Design review of a nanobody against an Oceanobacillus DUF2922 domain-containing protein

The starting design was a 124-residue nanobody (VHH) that sat with CDR1 and CDR2 against a helix of the target, an Oceanobacillus DUF2922 domain-containing protein, and CDR3 along a neighbouring loop and strand. All structures were predicted, and effects on binding were computed from those models rather than measured.

Target sequence: MKITYSILYKNGHEDIVVQPLNDDNFKRIQKINGVIQTSIENNLDGRVTIGDESTDVKTIRLSEVARVHYQFSEE

Starting design: QVQLVESGGGLVQAGDSLRLACAASGITFDLYTMGWFRQAPGKEREYIARISDLDDSTYYADSVKGRYTISRDNAKNTAYLQMNSLKPEDTANYYCAASLIDGSYFEPKDAHYWGQGTQVTVSS

The predicted pose of the binder on its target:
């Protein structure tokens, strides 16, 4: 299972980040999604690191984000 | 409304211990990295400790490492600072802070909320 984040920045740029989701990281990812939601809803400068730690990760300043779209899928 | 309320400060003698608490309301506490700062009279505010929201990993400034322990109880929406082997140099107003970061980094400008502070005074 994975989450695909589609991140639209306030300057119009967009990132796609694939986050693996499994039993070992499920609670951590729930917290990250909560941070994203809370930061955007309250216009706060939160910060999260998402992606596949072995191949590709991004650290995102949430004050720069206009919208996040989440998509859950099987591998 | 968000409130961070520090408690547990006071007047103690060198060598004593104190435990500070920071009770939070108005936030989803377990999403926040919690930190402690202090400010002595006439000095700049010093970052002394933080505990990550993700994995409870900790950081300590060299000035307090080995003497202070930060912890959190998410069920009570409270962060703690256990201060042992206190020295007169630890005399300061102690502030807690909360930030929506993933716990790997915390600077004063990253704090989204601050408490009002609790005074710790350590006499010789």
């Amino acid at each position: 299972m994975k989450i695909t984040y589609s991140i639209l920045y306030k300057n119009g740029h967009e990132d796609i980040v694939v986050q693996p989701l499994n039993d070992d990281n499920f609670k951590r990812i729930q917290k990250i999604n909560g941070v994203i939601q809370t930061s955007i809803e309250n216009n706060l400068d939160g910060r999260v690191t998402i992606g596949d730690e072995s191949t590709d990760v991004k650290t995102i300043r949430l004050s720069e984000v206009a919208r996040v779209h989440y998509q859950f899928s099987e591998e | 409304q968000v409130q961070l309320v520090e408690s547990g400060g006071g007047l103690v003698q060198a060598g004593d211990s104190l435990r500070l608490a920071c009770a939070a309301s108005g936030i989803t506490f377990d999403l926040y990295t919690m930190g402690w700062f202090r400010q002595a009279p006439g000095k700049e505010r010093e970052y002394i400790a933080r505990i990550s929201d993700l994995d409870d990993s900790t950081y300590y400034a060299d000035s307090v490492k080995g003497r202070y322990t930060i912890s959190r109880d998410n069920a009570k929406n409270t962060a703690y600072l256990q201060m042992n082997s206190l020295k007169p140099e630890d005399t300061a107003n102690y502030y807690c802070a909360a930030s929506l970061i993933d716990g790997s980094y915390f600077e004063p400008k990253d704090a989204h909320y601050w408490g009002q502070g609790t005074q710790v005074t350590v006499s010789s």

Numbering is sequential along each chain. In the binder, Leu31 rested on target Lys31, Gly34 and Val35, while Asp53 and Leu54 gathered around target Lys31. Binder Leu100 lay against target Val35, Thr38, Ser39 and Leu44 and, like Asp102, paired its backbone with that of target Arg47. Binder Ile101 and Asp110 also engaged that arginine, and His112 met target Leu44 and Asp45. All substitutions below were in the binder.

1. The substitution p.Asp102Pro replaced a CDR3 aspartate that touched target Val48 and hydrogen-bonded to the backbones of Arg47 and Thr49. The variant scored level with the starting design, which remained the current lead. Proline rested on target Arg47 without those bonds, and binder Asp110 lost its salt bridge to Arg47. The contacts did not explain why these losses cost so little.

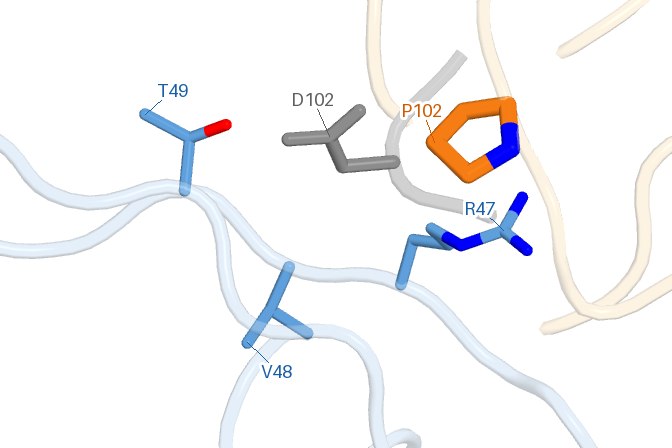
The site of p.Asp102Pro, with the old side chain in gray, the new one in orange and target Arg47, Val48 and Thr49 in blue. Dashes in these pictures mark polar contacts in a single prediction; the text follows the consensus of the predictions, so the two can differ.

2. In CDR2, p.Leu54Gln put an amide in place of a leucine that lay against target Arg28 and Lys31. The predicted effect was strongly negative. The variant could not be placed reliably on the target, so its contacts were unknown. Arginine and lysine have long hydrocarbon stems, which probably suited leucine better than polar glutamine.

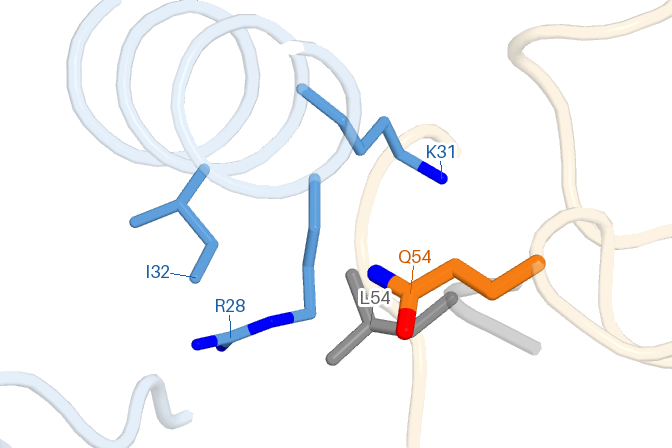
The p.Leu54Gln substitution beside target Arg28, Lys31 and Ile32.

3. Next door, p.Asp53Phe exchanged an aspartate whose contact with target Lys31 was a backbone hydrogen bond. This variant scored above the starting design and became the current lead. Phenylalanine kept the bond and added packing against target Lys31 and Val35. In CDR3, Ile101 gained target Gly46, but Leu100 and Asp102 lost their backbone pairing with Arg47, and Asp102 left Val48. Covering nonpolar helix surface apparently outweighed those losses.

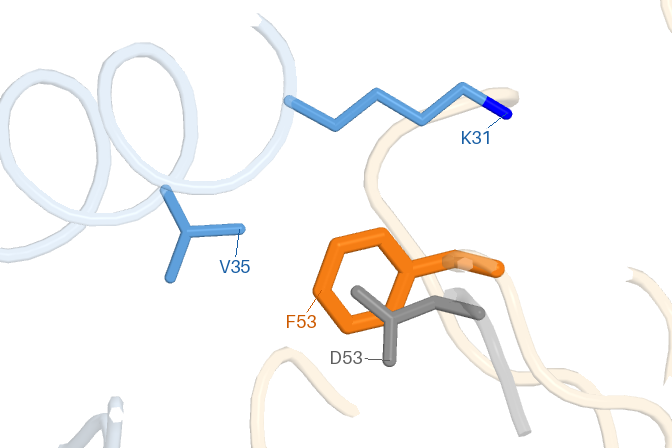
The p.Asp53Phe substitution with target Lys31 and Val35.

4. With p.Ser104Gly, CDR3 gave up a serine that had no consistent contact with the target. The predicted effect was positive, and the substitution was carried forward. Glycine only grazed target Arg47, but binder Leu100 and Asp102 regained their backbone pairing with it. Asp102 also returned to target Val48, while Ile101 left Gly46. Glycine's wider range of backbone angles may have let the loop settle against the strand.

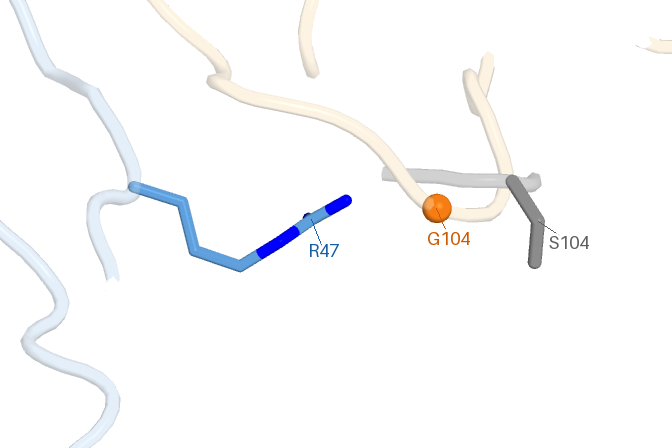
The p.Ser104Gly site near target Arg47, with the old binder laid onto the new pose.

5. The substitution p.Tyr105Gly removed the ring from a CDR3 residue linked to target Arg47 by a backbone hydrogen bond. It scored about the same as the current lead and was not kept. Glycine made the same bond, suggesting that the ring contributed little to the interface.

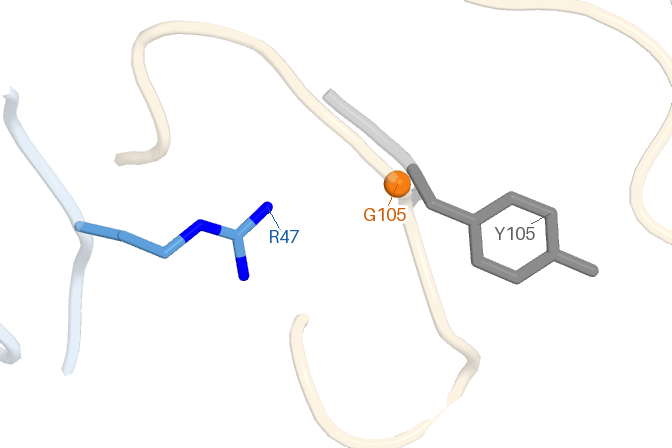
Close-up of p.Tyr105Gly and target Arg47.

6. In p.Ile101Tyr, a large polar aromatic replaced the CDR3 isoleucine resting on target Arg47. The variant scored below the current lead. Tyrosine hydrogen-bonded to target Asp45 and lay against Gly46 and Arg47, but the salt bridge from binder Asp110 to Arg47 disappeared. The ring may have disturbed the arrangement around the arginine by more than its new contacts repaid.

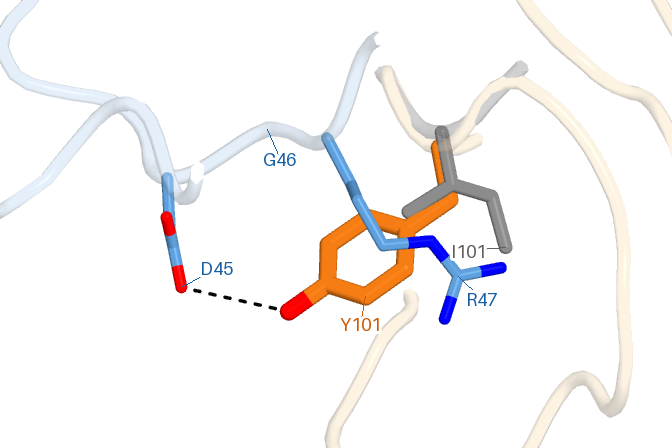
The p.Ile101Tyr substitution among target Asp45, Gly46 and Arg47.

7. In CDR1, p.Tyr32Phe took the hydroxyl from a tyrosine that lightly brushed target Thr38 and Leu44. The predicted effect was negative. Phenylalanine settled on Thr38 and binder Leu54 gained contact with target Lys31, while binder Gly103 lost a backbone hydrogen bond to target Arg47. A polar group on this ring may have helped maintain the pose, though the evidence was indirect.

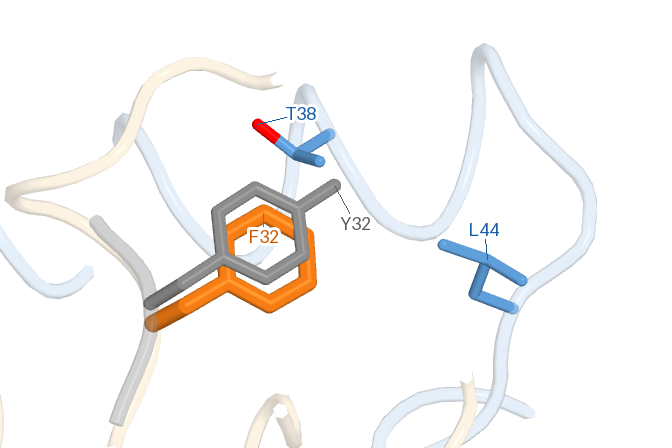
The p.Tyr32Phe site with target Thr38 and Leu44.

8. The substitution p.Ile101Thr placed a smaller, polar, similarly branched residue where isoleucine touched target Arg47. It scored below the current lead. Threonine still touched Arg47 and hydrogen-bonded to its backbone. However, binder Leu100 lost its own backbone pairing there while gaining target Leu62, and binder Asp102 lost its contacts with Val48 and Thr49. Isoleucine's larger nonpolar surface probably seated the loop better.

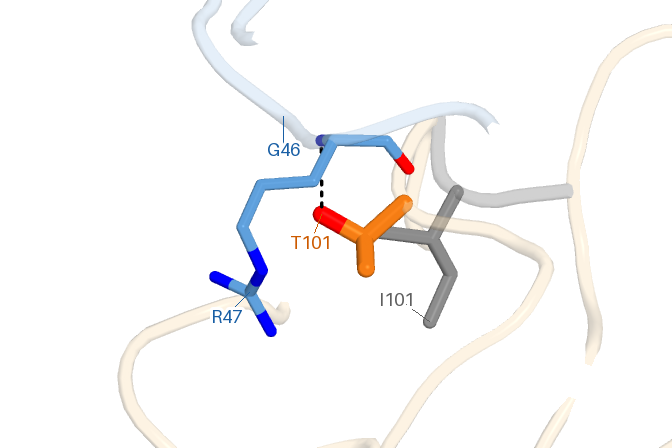
Close-up of p.Ile101Thr with target Gly46 and Arg47.

9. Near the end of CDR3, p.His112Arg replaced a histidine that lay against target Leu44 and Asp45 and hydrogen-bonded to the Asp45 backbone. Here the predicted effect was negative. Arginine retained only the Leu44 contact and formed no salt bridge with Asp45. It was probably too long to present a donor to the nearby backbone.

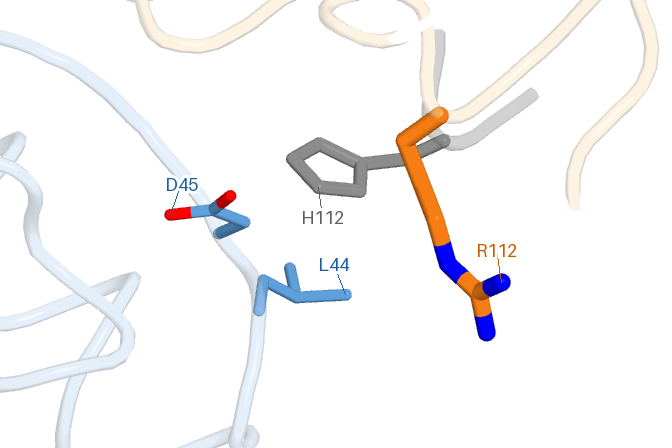
The p.His112Arg substitution beside target Leu44 and Asp45.

10. At the same position, p.His112Asn offered a short amide in place of the histidine on target Leu44 and Asp45. This variant scored far above the current lead and replaced it. Asparagine preserved the Leu44 contact and the bond to the Asp45 backbone, and binder Tyr113 now reached Leu44 too. A compact donor plausibly kept the hydrogen bond while making room for its neighbour.

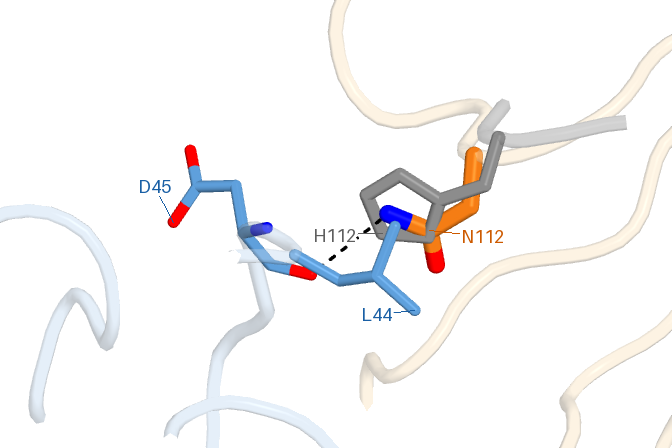
The p.His112Asn substitution beside target Leu44 and Asp45.

11. On the lead that now carried Asn112, p.Tyr105Gly again removed the tyrosine with a backbone hydrogen bond to target Arg47. The predicted effect was neutral, and tyrosine stayed. The bond survived once more, supporting the view that this position worked through its main chain.

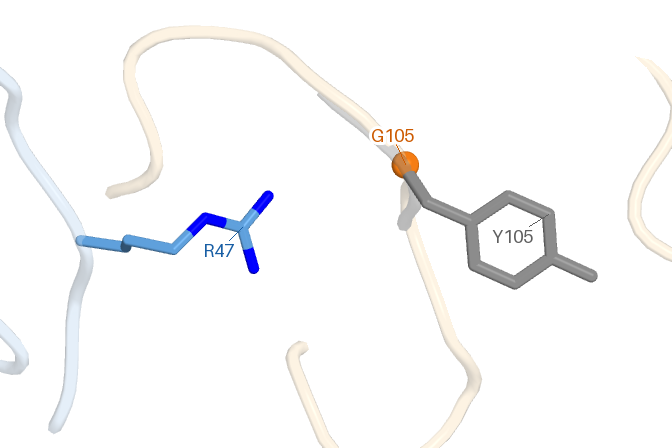
The p.Tyr105Gly site with target Arg47.

12. With p.Ile101Lys, a positive charge replaced the isoleucine lying on target Arg47. The variant scored far below the current lead. Lysine touched target Asp45, Gly46 and Arg47 and formed a salt bridge with Asp45, but its charge sat close to that of Arg47. Binder Asp110 lost its salt bridges to target Arg47 and Arg61, and Tyr105 lost its backbone bond to Arg47, although Asp102 gained one. Repulsion likely unsettled the network around the arginine.

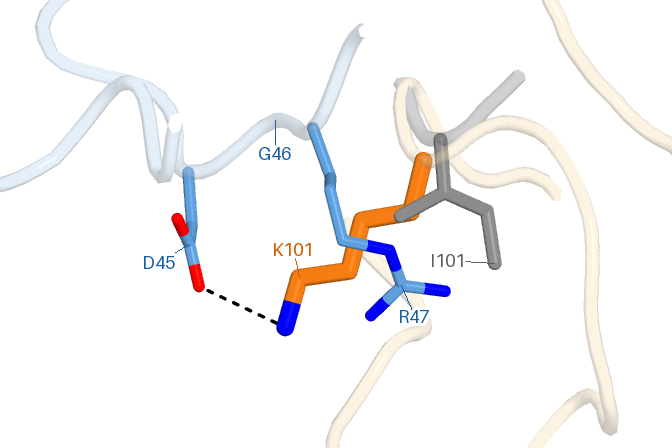
The p.Ile101Lys substitution among target Asp45, Gly46 and Arg47.

13. The substitution p.Ile101Thr was also tried alongside Asn112, again shortening the side chain that rested on target Arg47. Its predicted effect was negative. Threonine stayed on Arg47, but binder Gly103 lost its backbone bond to that residue. The lost contacts differed from those in variant 8, yet both cases suggested that isoleucine helped hold the surrounding loop in place.

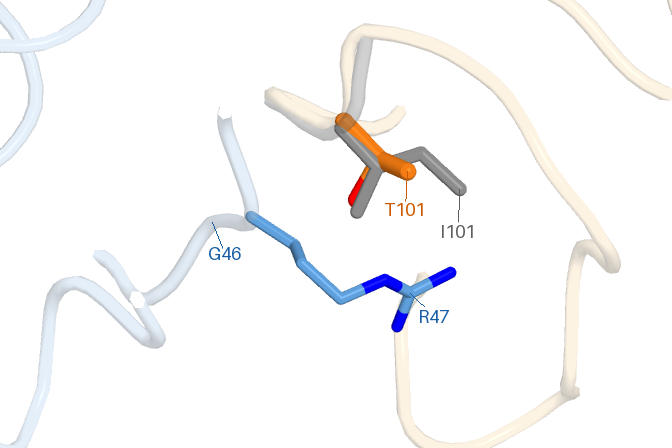
The p.Ile101Thr site beside target Gly46 and Arg47.

14. In CDR3, p.Gly103Arg added a long, charged side chain to a glycine whose backbone bonded to target Arg47. The variant scored on a par with the current lead and was not adopted. Arginine kept the bond, touched target Thr49 and formed a salt bridge with target Glu53. The cost of ordering and desolvating a flexible side chain may have cancelled these gains.

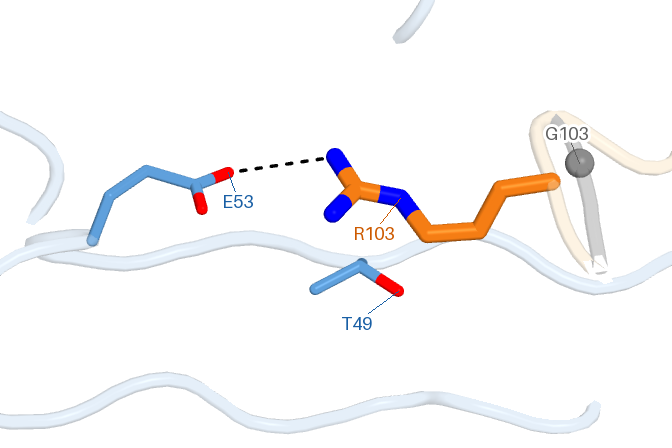
Close-up of p.Gly103Arg with target Thr49 and Glu53.

15. The substitution p.Asp110Glu lengthened the CDR3 acid that formed salt bridges with target Arg47 and Arg61. The predicted effect was negligible, so aspartate remained. Glutamate paired with the same arginines, whose flexibility presumably absorbed the extra length.

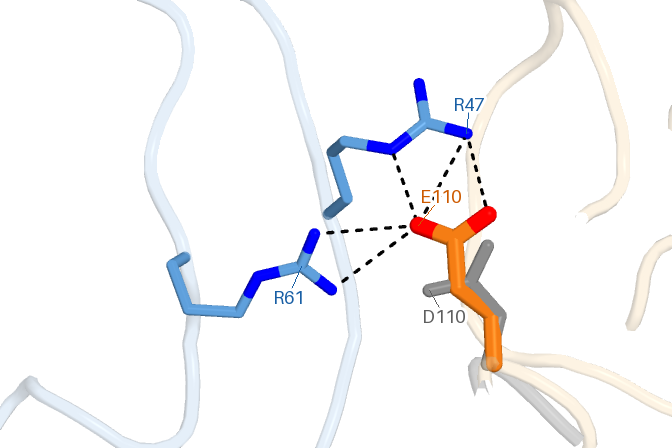
The p.Asp110Glu substitution with target Arg47 and Arg61.

16. In p.Asp110Pro, a rigid, uncharged ring replaced that same partner of target Arg47 and Arg61. This variant scored far below the current lead. Proline made no lasting target contact, and binder Tyr105 lost its backbone bond to Arg47. Given the tolerance for glutamate, the missing charge was a likely cause, although proline may also have distorted the loop.

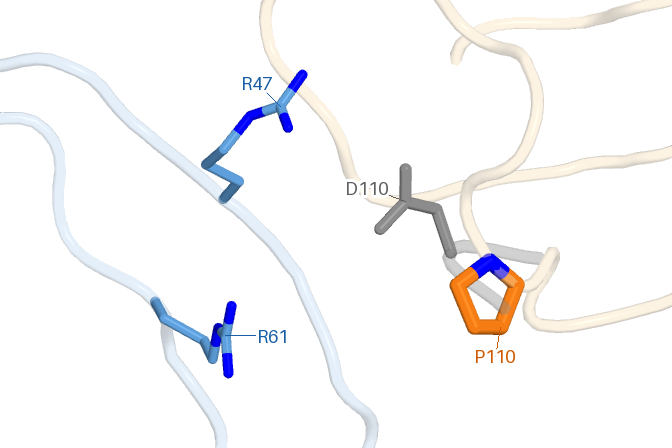
The p.Asp110Pro substitution with target Arg47 and Arg61.

17. Back in CDR1, p.Tyr32Trp enlarged the aromatic residue that skimmed target Thr38 and Leu44. It scored level with the current lead and was left out. Tryptophan lay against Leu44, while binder Asp110 lost its salt bridge to target Arg61, possibly an even trade. Unlike phenylalanine, tryptophan retains a hydrogen-bond donor, which might have mattered, though no such bond to the target appeared.

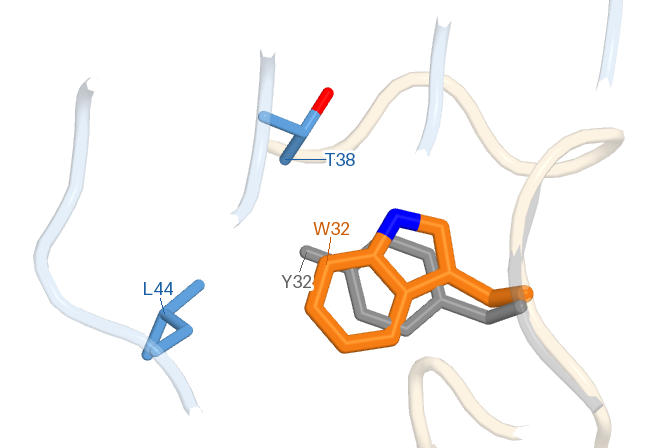
The p.Tyr32Trp site with target Thr38 and Leu44.

18. The substitution p.Leu31Glu put an acid in CDR1 where leucine covered target Lys31, Gly34 and Val35. The predicted effect was neutral, and leucine was retained. Glutamate kept the Val35 contact and hydrogen-bonded to target Thr38, while binder Phe53 lost its backbone bond to target Lys31. The new polar contact may have offset the losses.

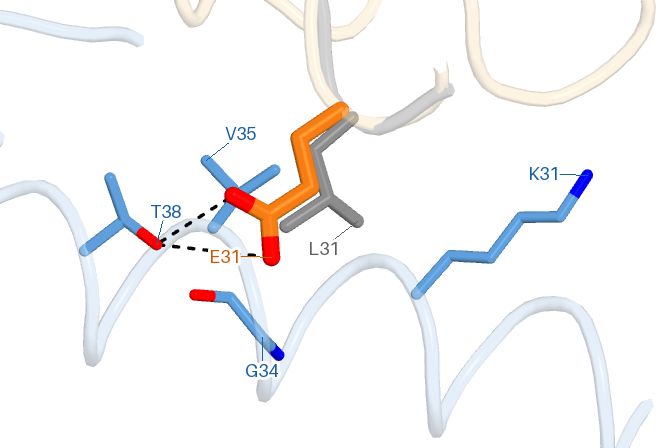
The p.Leu31Glu substitution along target Lys31, Gly34, Val35 and Thr38.

19. In CDR2, p.Leu54Lys replaced a leucine that by now rested on target Arg28 and Ile32. The variant scored far below the current lead. No dependable model of the complex emerged, so the cause could only be inferred. Repulsion from target Arg28 and Lys31 may have contributed, but the similar result with uncharged glutamine pointed to the loss of a hydrophobic side chain.

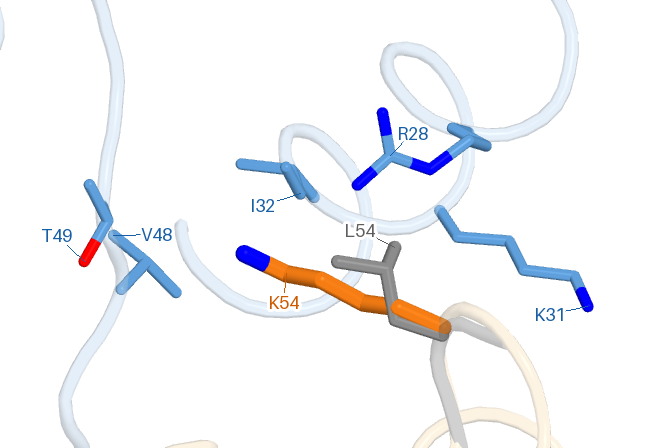
The p.Leu54Lys variant laid onto the earlier design's pose, with target Arg28, Lys31, Ile32, Val48 and Thr49.

The best design overall was variant 10, carrying p.Asp53Phe + p.Ser104Gly + p.His112Asn. It scored far above the starting design, and its interface was predicted with confidence.

Final design: QVQLVESGGGLVQAGDSLRLACAASGITFDLYTMGWFRQAPGKEREYIARISFLDDSTYYADSVKGRYTISRDNAKNTAYLQMNSLKPEDTANYYCAASLIDGGYFEPKDANYWGQGTQVTVSS

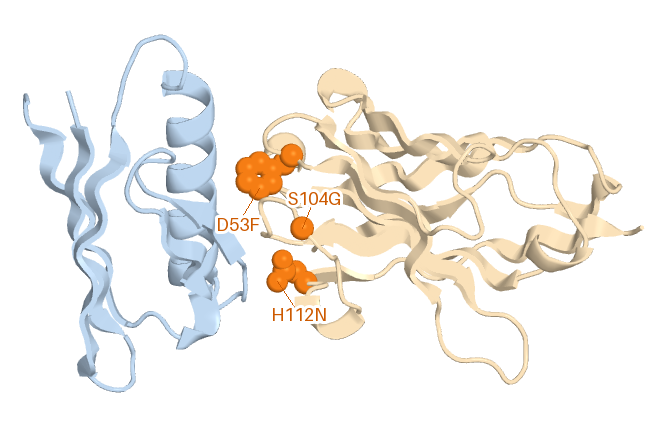
The whole final complex, with the target in pale blue, the binder in pale orange and the side chains that differ from the start as orange spheres.

On the target helix, the predictions favored hydrophobic cover: binder Phe53 over target Lys31 and Val35, and binder Leu54 against target Arg28 and Ile32. Binder Leu100 spanned the helix and the adjacent loop, but was never varied. Around target Arg47, they favored a CDR3 offering backbone hydrogen bonds, with isoleucine at 101, a flexible glycine at 104 and an acid of either length at 110. At target Leu44 and Asp45, they preferred a compact donor, asparagine, at binder position 112, with Tyr113 alongside.

The predictions disfavored polar or charged replacements at binder position 54; tyrosine, threonine and especially lysine at 101; proline at 110; arginine at 112; and phenylalanine at 32. Binder positions 31, 102, 103 and 105 tolerated the substitutions tried without benefiting. New salt bridges did not by themselves improve predicted binding, and the models favored added packing and a better-seated loop around target Arg47.